Side-chain replacements in an antibody Fv directed at an acyl carrier protein

The surface that the binder covers is a largely helical face of an acyl carrier protein from an uncultured Treponema species, where exposed hydrophobic side chains lie among polar and acidic ones. The binder is an antibody Fv made up of a heavy (VH) and a light (VL) variable domain. All structures and binding outcomes described here are computed by a model, and none is measured.

Target sequence: MEEKVLEILKSVLEDDSVNTETSQENNSNWDSLRQLNLVVELESEFGVAFEPDEMSSMTSVSKIIELLNSKTTIKCIKGAQIS

Starting design: VH: QVQLPESGPRLVKPSETLSLTCSVSGESIYYLYFHGTWIRQHPGKGLEWIGNILSSVLKDYSPSLKTRLTISIDTSKNQFYLRLNSATAADTAVYYCARLRLFRPGRGRLRYDMDVWGQGTTVTVSS VL: DIVMTQSPLSLPVTPGEPASISCRSSQSLQDSNGNTLLDWYLQKPGQSPQLLIYLVSKRASGVPDRFSGSGSGTYFTLKISRVEAEDVGVYYCMQNLQVPPTFGQGTKVEIK

Structure prediction before any mutation:
């Protein structure tokens, strides 16, 4: 998950220096249009849909990973038995 | 047909807040994920971008105005807003709101242009 | 910020004749996917700006085919093949590659 998220962000932000500490506040390439494109690509890659308030909260790599883990954890719990 | 009339006080005193409303008609910003922008034109000069709101929630501000600027939306009133704190004479301009048309070039990611503009409203900052 | 420089700033024209406006950017307007983010707007006297051309050469809806755009990299041209009286106004190029999007100074087209 993390590796794929970083790959998408590097591509959309056109910045190979993106890492897990990257955010809108510390990356000048991360404008509103780039964030909308990130949302679209993340939805396609992970098979999820983001609500408007989730879209606006996705302002750092760590927040994006946190949100995606929340969505994939719910799927895992529903599809997996206790193990 | 989409229209975006701007409204607000035409005279603002220095140090006060410049506040404008863009009223969207001909489409609902609740149902269509509104994309909008504010642009201004200083007397006898060209156009200057102020800021965007994308998908009704994603905001972006001109770096030169960012510390004084707020763009907001009220989907129940079909309106979006510009607030510029600590106004100075340099903020005297014609202010436009416009709709951003999102599109995808044949190769690449979402881009936009400004396809529908309001008629503009003149704001003068003067004592 | 990307600086956009237009030439000429004033362009008197005779109806029926061609007109050409140039726009130069301080850096390439091409993105990593090969798209070039250069638009043209027209502001007719007493009116709001209107979109003419996007992506260098694509005409907006309702724009007559006498308007054409070309260019690449840092140099772009808007051409009007046969100027009509309704074409008067101020033409602006705009880059939308990076924030802030920026406009040229404008080219005022008017009838001689």
């Amino acid at each position: 998950m993390e590796e794929k998220v970083l790959e998408i962000l590097k591509s959309v932000l056109e910045d190979d220096s993106v890492n897990t500490e990257t955010s809108q506040e510390n990356n000048s390439n991360w404008d509103s249009l780039r964030q909308l494109n990130l949302v679209v690509e993340l939805e396609s890659e992970f098979g999820v849909a983001f609500e408007p308030d989730e879209m606006s909260s996705m302002t750092s790599v760590s927040k994006i990973i946190e949100l995606l883990n929340s969505k994939t954890t719910i799927k895992c719990i529903k599809g997996a038995q206790i193990s | 047909q989409v229209q975006l009339p701007e409204s607000g006080p035409r005279l603002v005193k220095p140090s006060e807040t410049l506040s404008l409303t863009c009223s969207v008609s001909g489409e609902s910003i609740y149902y269509l994920y509104f994309h909008g922008t504010w642009i201004r034109q200083h007397p006898g000069k060209g156009l200057e971008w102020i800021g965007n709101i994308l998908s009704s929630v994603l905001k972006d501000y001109s770096p030169s105005l960012k510390t004084r600027l707020t763009i907001s939306i009220d989907t129940s009133k079909n309106q979006f807003y510009l607030r510029l704190n600590s106004a100075t004479a340099a903020d005297t301009a014609v202010y436009y709101c416009a709709r951003l048309r999102l599109f995808r070039p044949g190769r690449g990611r979402l881009r936009y242009d400004m396809d529908v503009w309001g008629q503009g409203t003149t704001v003068t900052v003067s004592s | 910020d990307i600086v956009m420089t237009q030439s000429p700033l004033s362009l008197p024209v005779t109806p029926g004749e061609p007109a050409s406006i140039s726009c130069r950017s301080s850096q390439s307007l091409q993105d990593s996917n090969g798209n070039t983010l250069l638009d043209w707007y027209l502001q007719k006297p007493g009116q709001s700006p209107q979109l003419l051309i996007y992506l260098v050469s694509k005409r907006a809806s309702g724009v007559p085919d006498r308007f054409s755009g070309s260019g690449s990299g840092t140099y772009f041209t808007l051409k009007i093949s046969r100027v009509e009286a309704e074409d008067v106004g101020v033409y602006y190029c705009m880059q939308n590659l990076q924030v802030p999007p920026t406009f040229g100074q404008g080219t005022k087209v008017e009838i001689k």

Residues are numbered sequentially along each chain, without an antibody numbering scheme. Binder residues carry the prefix VH or VL. Each step is built on the best design so far, called the incumbent, and is compared with it.

Step 1. VH Asp60→His + VH Leu110→Phe. In CDR-H2, VH Asp60 lies against target Asp31 and Ser32, close to the like charge of the former. In CDR-H3, VH Leu110 rests on target Leu36 and makes a backbone hydrogen bond to target Asn37. It seems that this pair, placed in the starting design, is unfavorable to predicted binding, and it is dropped. VH His60 touches the same residues without the charge conflict, VH Phe110 keeps the leucine's contacts and extends over target Asn37, and VH Asn52 gains a hydrogen bond to target Ser32. These contacts do not account for the decline, and this step cannot assign it to either replacement.

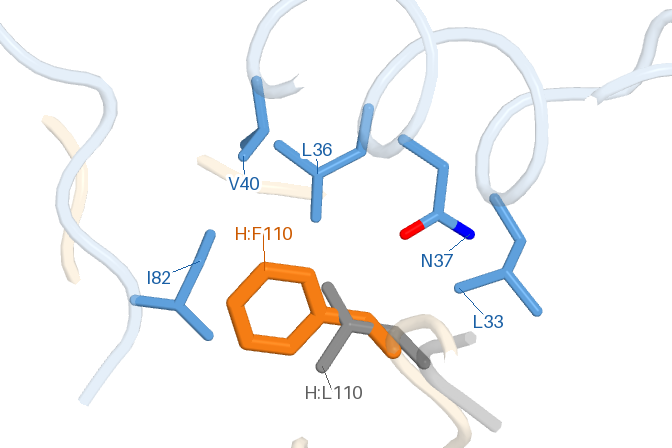
VH Leu110→Phe near target Leu33, Leu36, Asn37 and Val40, with the old side chain in gray, the new one in orange and target residues in blue. These views use one predicted model apiece and draw its polar contacts as dashes; the text goes by what most predictions agree on, which may be fewer bonds.

Step 2. VH Arg109→Tyr. This CDR-H3 arginine hydrogen-bonds to target Ser11, lies against target Val12 and Asn37, and forms a salt bridge with target Glu41. The predicted effect of the replacement on binding is positive, and the variant becomes the incumbent. The tyrosine gives up the salt bridge but keeps the hydrogen bond, and it lies across target Ser11, Val12, Asn37 and Glu41. Nearby, VH Arg111 gains a salt bridge with target Glu14, which VL Asp31 also approaches. A rigid ring with a polar tip probably covers this partly nonpolar patch better than a flexible, charged chain does.

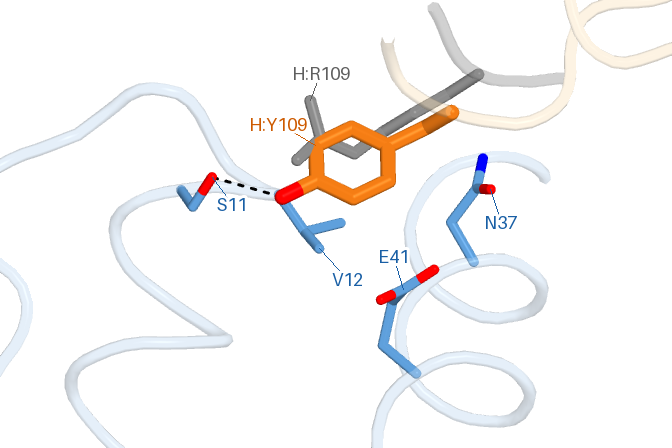
VH Arg109→Tyr with target Ser11, Val12, Asn37 and Glu41.

Step 3. VH Leu58→Arg + VH Tyr109→Arg. VH Leu58, in CDR-H2, nestles among target Gln35, Leu36, Met55 and Ser56, while VH Tyr109 covers the patch just described. Following these replacements, the binder is expected to hold the target far less tightly, and the incumbent stays. The model no longer places the binder reliably. The starting design has a defined interface with VH Arg109, so the reversion alone is unlikely to explain this. The probable additional cost is a charge forced against the target's leucine and methionine.

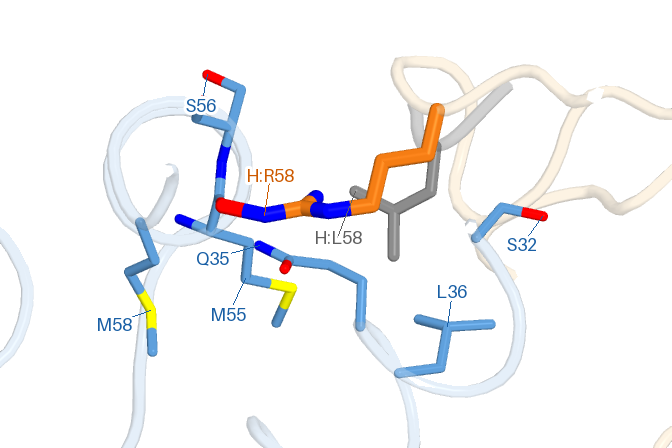
VH Leu58→Arg with target Gln35, Leu36, Met55 and Ser56.

Step 4. VL Asp31→Val. This CDR-L1 aspartate sits near target Glu14, an apparently repulsive pairing. Swapping in valine leaves a much weaker predicted binder, which is not kept. The valine makes no lasting contact with the target, VH Arg111 loses its salt bridge with target Glu14, and VL Ser32 no longer rests against that glutamate. The aspartate may help to organize the neighboring loops, a role that could outweigh its charge.

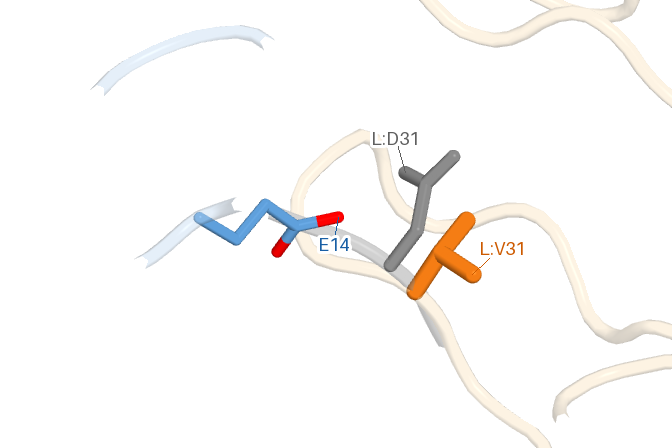
VL Asp31→Val with target Glu14.

Step 5. VH Tyr109→Trp + VH Leu110→Tyr. The tyrosine hydrogen-bonds to target Ser11 and covers the adjoining patch. In the incumbent, the leucine touches target Asn37 and makes a backbone hydrogen bond to it. Against the target, the pair makes for a worse binder in the model and is set aside. VH Trp109 covers the same residues but lacks the bond to target Ser11, VH Tyr110 additionally reaches target Val40, and the salt bridge from VH Arg111 disappears. Lost polar contacts or crowding by adjacent large rings could be responsible, but the two replacements are not separated.

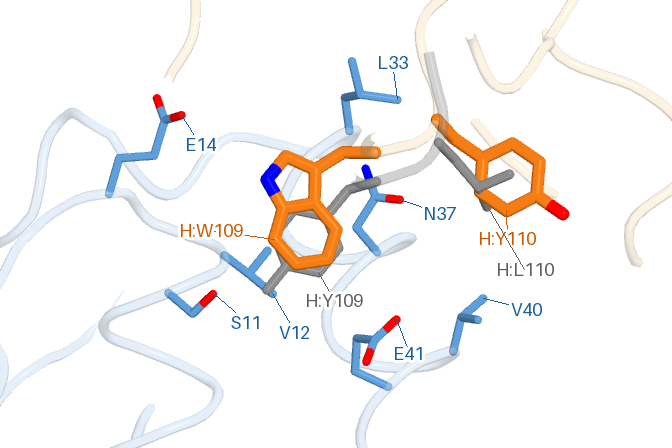
VH Tyr109→Trp + VH Leu110→Tyr with target Ser11, Val12, Asn37, Val40 and Glu41.

Step 6. VH Leu102→Tyr. This CDR-H3 leucine only grazes target Leu36. In the incumbent, the replacement appears highly unfavorable to predicted binding, and the leucine is retained. The tyrosine rests more fully on target Leu36 and forms backbone hydrogen bonds with target Ser83, the last residue of the chain. The added contacts do not explain the result, although bonds to a potentially mobile chain end may be worth little.

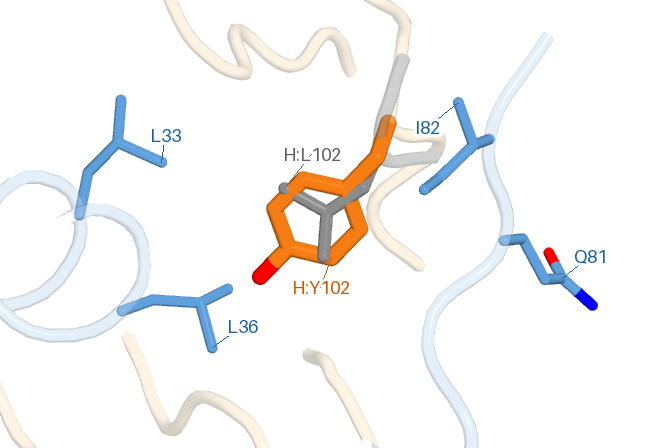
VH Leu102→Tyr with target Leu33, Leu36, Gln81 and Ile82.

Step 7. VH Arg111→Ile. The arginine, in CDR-H3, forms a salt bridge with target Glu14 but also lies near the like charge of target Arg34. The computed effect on binding is about neutral, so the incumbent is unchanged. The isoleucine merely brushes target Leu33. Losing an attraction and a repulsion together may roughly cancel. This also suggests that the broken salt bridge is not the whole explanation for steps 4 and 5.

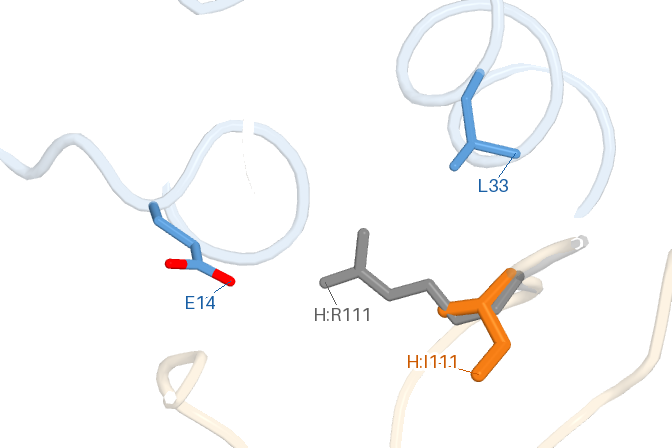
VH Arg111→Ile with target Glu14 and Leu33.

Step 8. VH Leu58→Thr. The leucine fills the space bounded by target Gln35, Leu36, Met55 and Ser56. Following this replacement, the binder is predicted to bind less tightly, and the change is discarded. The threonine makes only glancing contact with target Ser32 and Gln35, although VH Leu32 now meets target Pro52. A shorter, more polar side chain probably cannot reach and bury the hydrophobic part of the site.

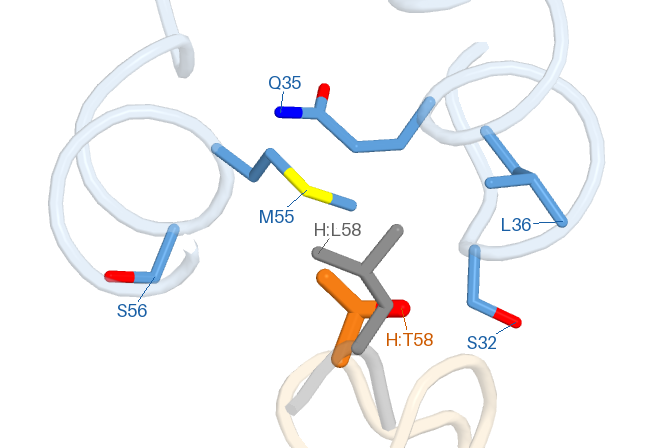
VH Leu58→Thr with target Ser32, Gln35, Leu36, Met55 and Ser56.

Step 9. VH Tyr109→Ser. The tyrosine spans target Ser11, Val12, Asn37 and Glu41, with a hydrogen bond to the first. Swapping in serine is expected to leave a far weaker binder, and the incumbent stands. No dependable binding arrangement emerges for this variant. Serine retains a hydroxyl, but it presumably lacks both the reach to deliver it and the bulk to cover the patch.

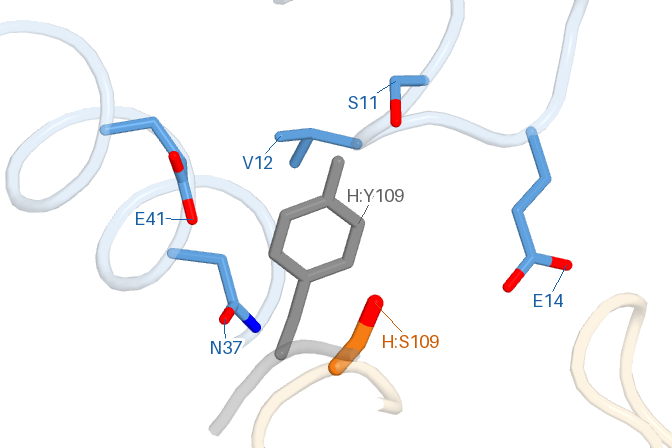
VH Tyr109→Ser with target Ser11, Val12, Asn37 and Glu41.

Step 10. VH Tyr33→Asn + VL Val99→Thr. VH Tyr33, in CDR-H1, has no persistent contact with the target, and VL Val99, in CDR-L3, lies against target Asp31. The pair makes for a better predicted binder and is carried forward as the new incumbent. VH Asn33 likewise stays clear of the target, while VL Thr99 keeps the valine's contact and adds a hydrogen bond to target Asp31. The neighboring VH Leu32 also settles against target Pro52. Threonine has nearly the shape of valine and offers a donor to the carboxylate, which plausibly helps. An indirect contribution from VH Asn33 is also possible, since neither replacement is tested alone.

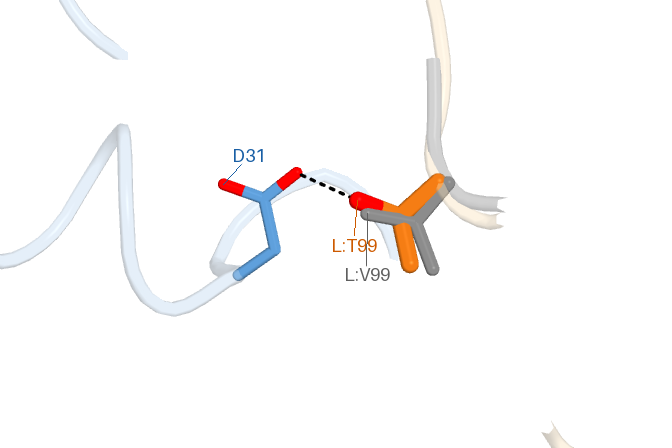
VL Val99→Thr with target Asp31.

Step 11. VH Asp60→His. In the current incumbent, this aspartate lies against target Asp31 and Ser32 and hydrogen-bonds to both the side chain and the backbone of the serine. On its own, the replacement seems unfavorable to modelled binding, and it is not adopted. The histidine still touches both residues but makes neither hydrogen bond, and a new bond from VH Asn52 to target Ser32 apparently does not compensate. The carboxylate's fit to the serine probably matters more than its repulsion from target Asp31. The same replacement may therefore contribute to the decline in step 1.

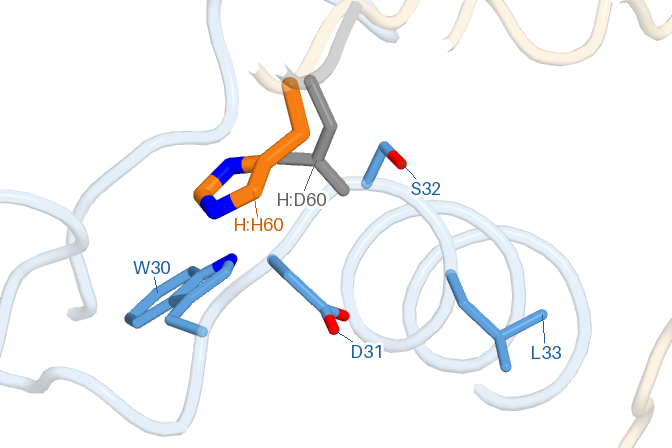
VH Asp60→His with target Asp31, Ser32 and Leu33.

Step 12. VH Leu32→Phe + VH Tyr109→Ser. VH Leu32, in CDR-H1, rests on target Pro52 and Met55, and VH Tyr109 occupies its patch around target Ser11 and Val12. The predicted effect on binding is strongly negative, and the incumbent remains. VH Phe32 keeps the leucine's contacts, but VH Ser109 leaves the patch and hydrogen-bonds to target Glu14. VH Leu110 loses its backbone bond to target Asn37, which bonds instead to VH Arg104, and VH Val57 touches target Pro52. Given step 9, the serine is the likely cause, through a shift in CDR-H3. The phenylalanine's own effect is unresolved.

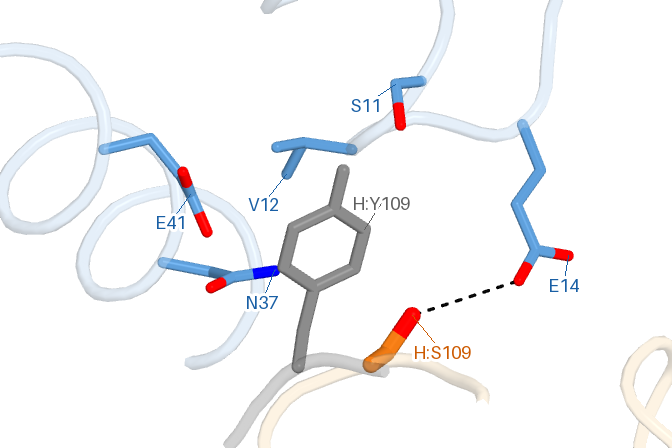
VH Tyr109→Ser with target Ser11, Val12, Glu14, Asn37 and Glu41.

Step 13. VL Ser32→Thr. This CDR-L1 serine lies against target Glu14 and makes a backbone hydrogen bond to it. Following the replacement, the binder is expected to bind about as tightly as the incumbent, which is kept. The threonine preserves these contacts and adds a further hydrogen bond to the glutamate. That bond may bring little because it competes with water at the rim of the interface.

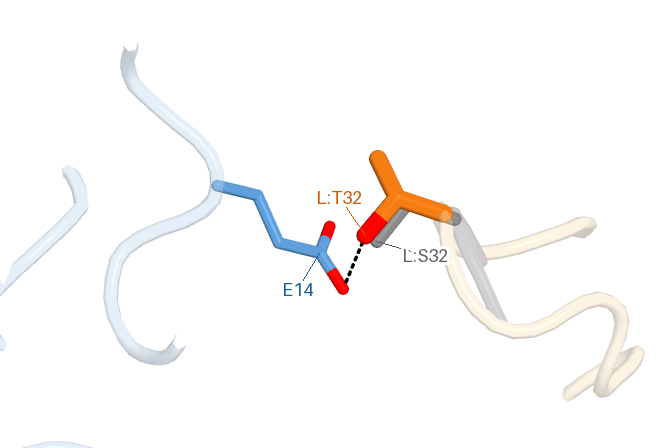
VL Ser32→Thr with target Glu14.

Step 14. VL Leu97→Phe. The leucine, in CDR-L3, has only marginal contact with target Arg34. Swapping in phenylalanine leaves a predicted binder of about equal strength, and the incumbent is not displaced. The ring is just as marginal to target Arg34, while elsewhere VH Tyr31 comes to touch target Pro52. The position is probably too peripheral for the added bulk to matter.

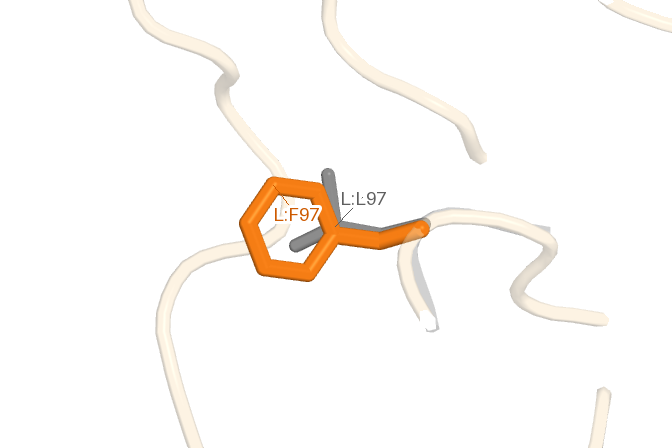
Close-up of VL Leu97→Phe, with no target residue near enough to be drawn.

Step 15. VH Leu58→Thr. This repeats the replacement of step 8 in the newer incumbent, where the leucine still contacts target Gln35, Leu36, Met55 and Ser56. Against the target, it makes for a much worse computed binder and is dropped. The threonine retains only target Gln35. As before, leaving target Leu36 and Met55 less covered is the likely cost, although the contacts do not show why the penalty is larger here.

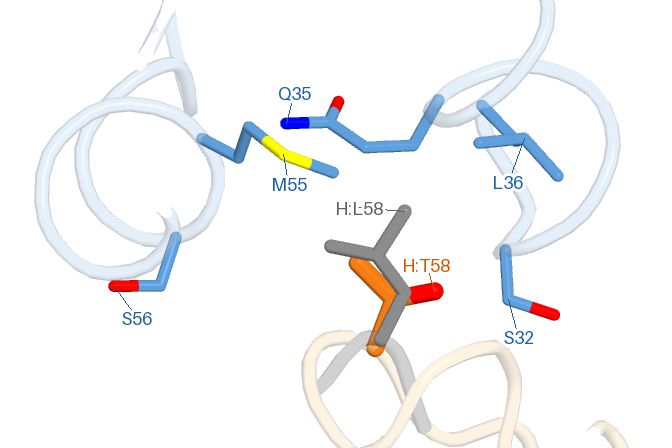
VH Leu58→Thr with target Gln35, Leu36, Met55 and Ser56.

The best design overall is the incumbent from step 10, which carries VH Tyr33→Asn + VH Arg109→Tyr + VL Val99→Thr. It is predicted to bind far better than the starting design, and its modelled interface is of moderate confidence.

Final design: VH: QVQLPESGPRLVKPSETLSLTCSVSGESIYYLNFHGTWIRQHPGKGLEWIGNILSSVLKDYSPSLKTRLTISIDTSKNQFYLRLNSATAADTAVYYCARLRLFRPGRGYLRYDMDVWGQGTTVTVSS VL: DIVMTQSPLSLPVTPGEPASISCRSSQSLQDSNGNTLLDWYLQKPGQSPQLLIYLVSKRASGVPDRFSGSGSGTYFTLKISRVEAEDVGVYYCMQNLQTPPTFGQGTKVEIK

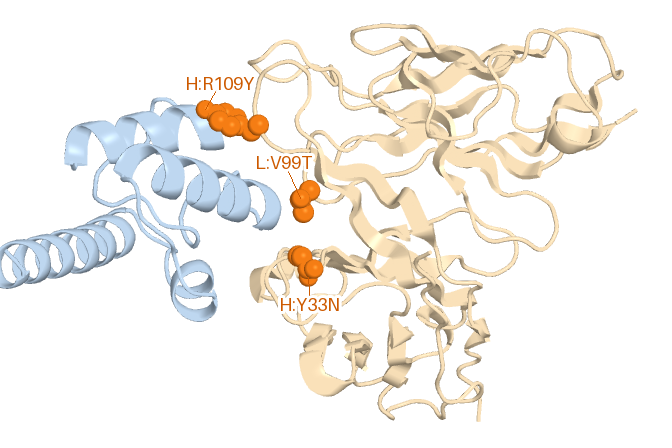
The whole final complex, with the target in pale blue, the binder in pale orange and the side chains that differ from the start as orange spheres.

The predictions favor a binder that covers the target's hydrophobic residues and places hydrogen bonds on the polar ones around them. VH position 58 does best with leucine, against target Leu36 and Met55, and poorly with a short polar or a charged side chain. VH position 109 favors tyrosine, which combines broad coverage around target Val12 with a hydrogen bond to target Ser11. VH Leu32, Leu54, Leu110 and Tyr112 complete the modelled cover over target Leu33, Leu36, Pro52 and Met55, though none is varied alone. On the polar side, aspartate is favored at VH position 60 for its bonds to target Ser32. A small donor such as VL Thr99 appears to suit target Asp31, with the caveat that it is tested only alongside VH Asn33.

The predictions argue against replacing VH Asp60 or VL Asp31 merely because a like charge is near, and against shrinking the side chains at VH positions 58 and 109. They also disfavor tyrosine at VH position 102 and give no support to aromatic rings at VH position 110, which are tried only in pairs. VH position 111 and VL positions 32 and 97 tolerate the replacements tried, with no clear predicted gain.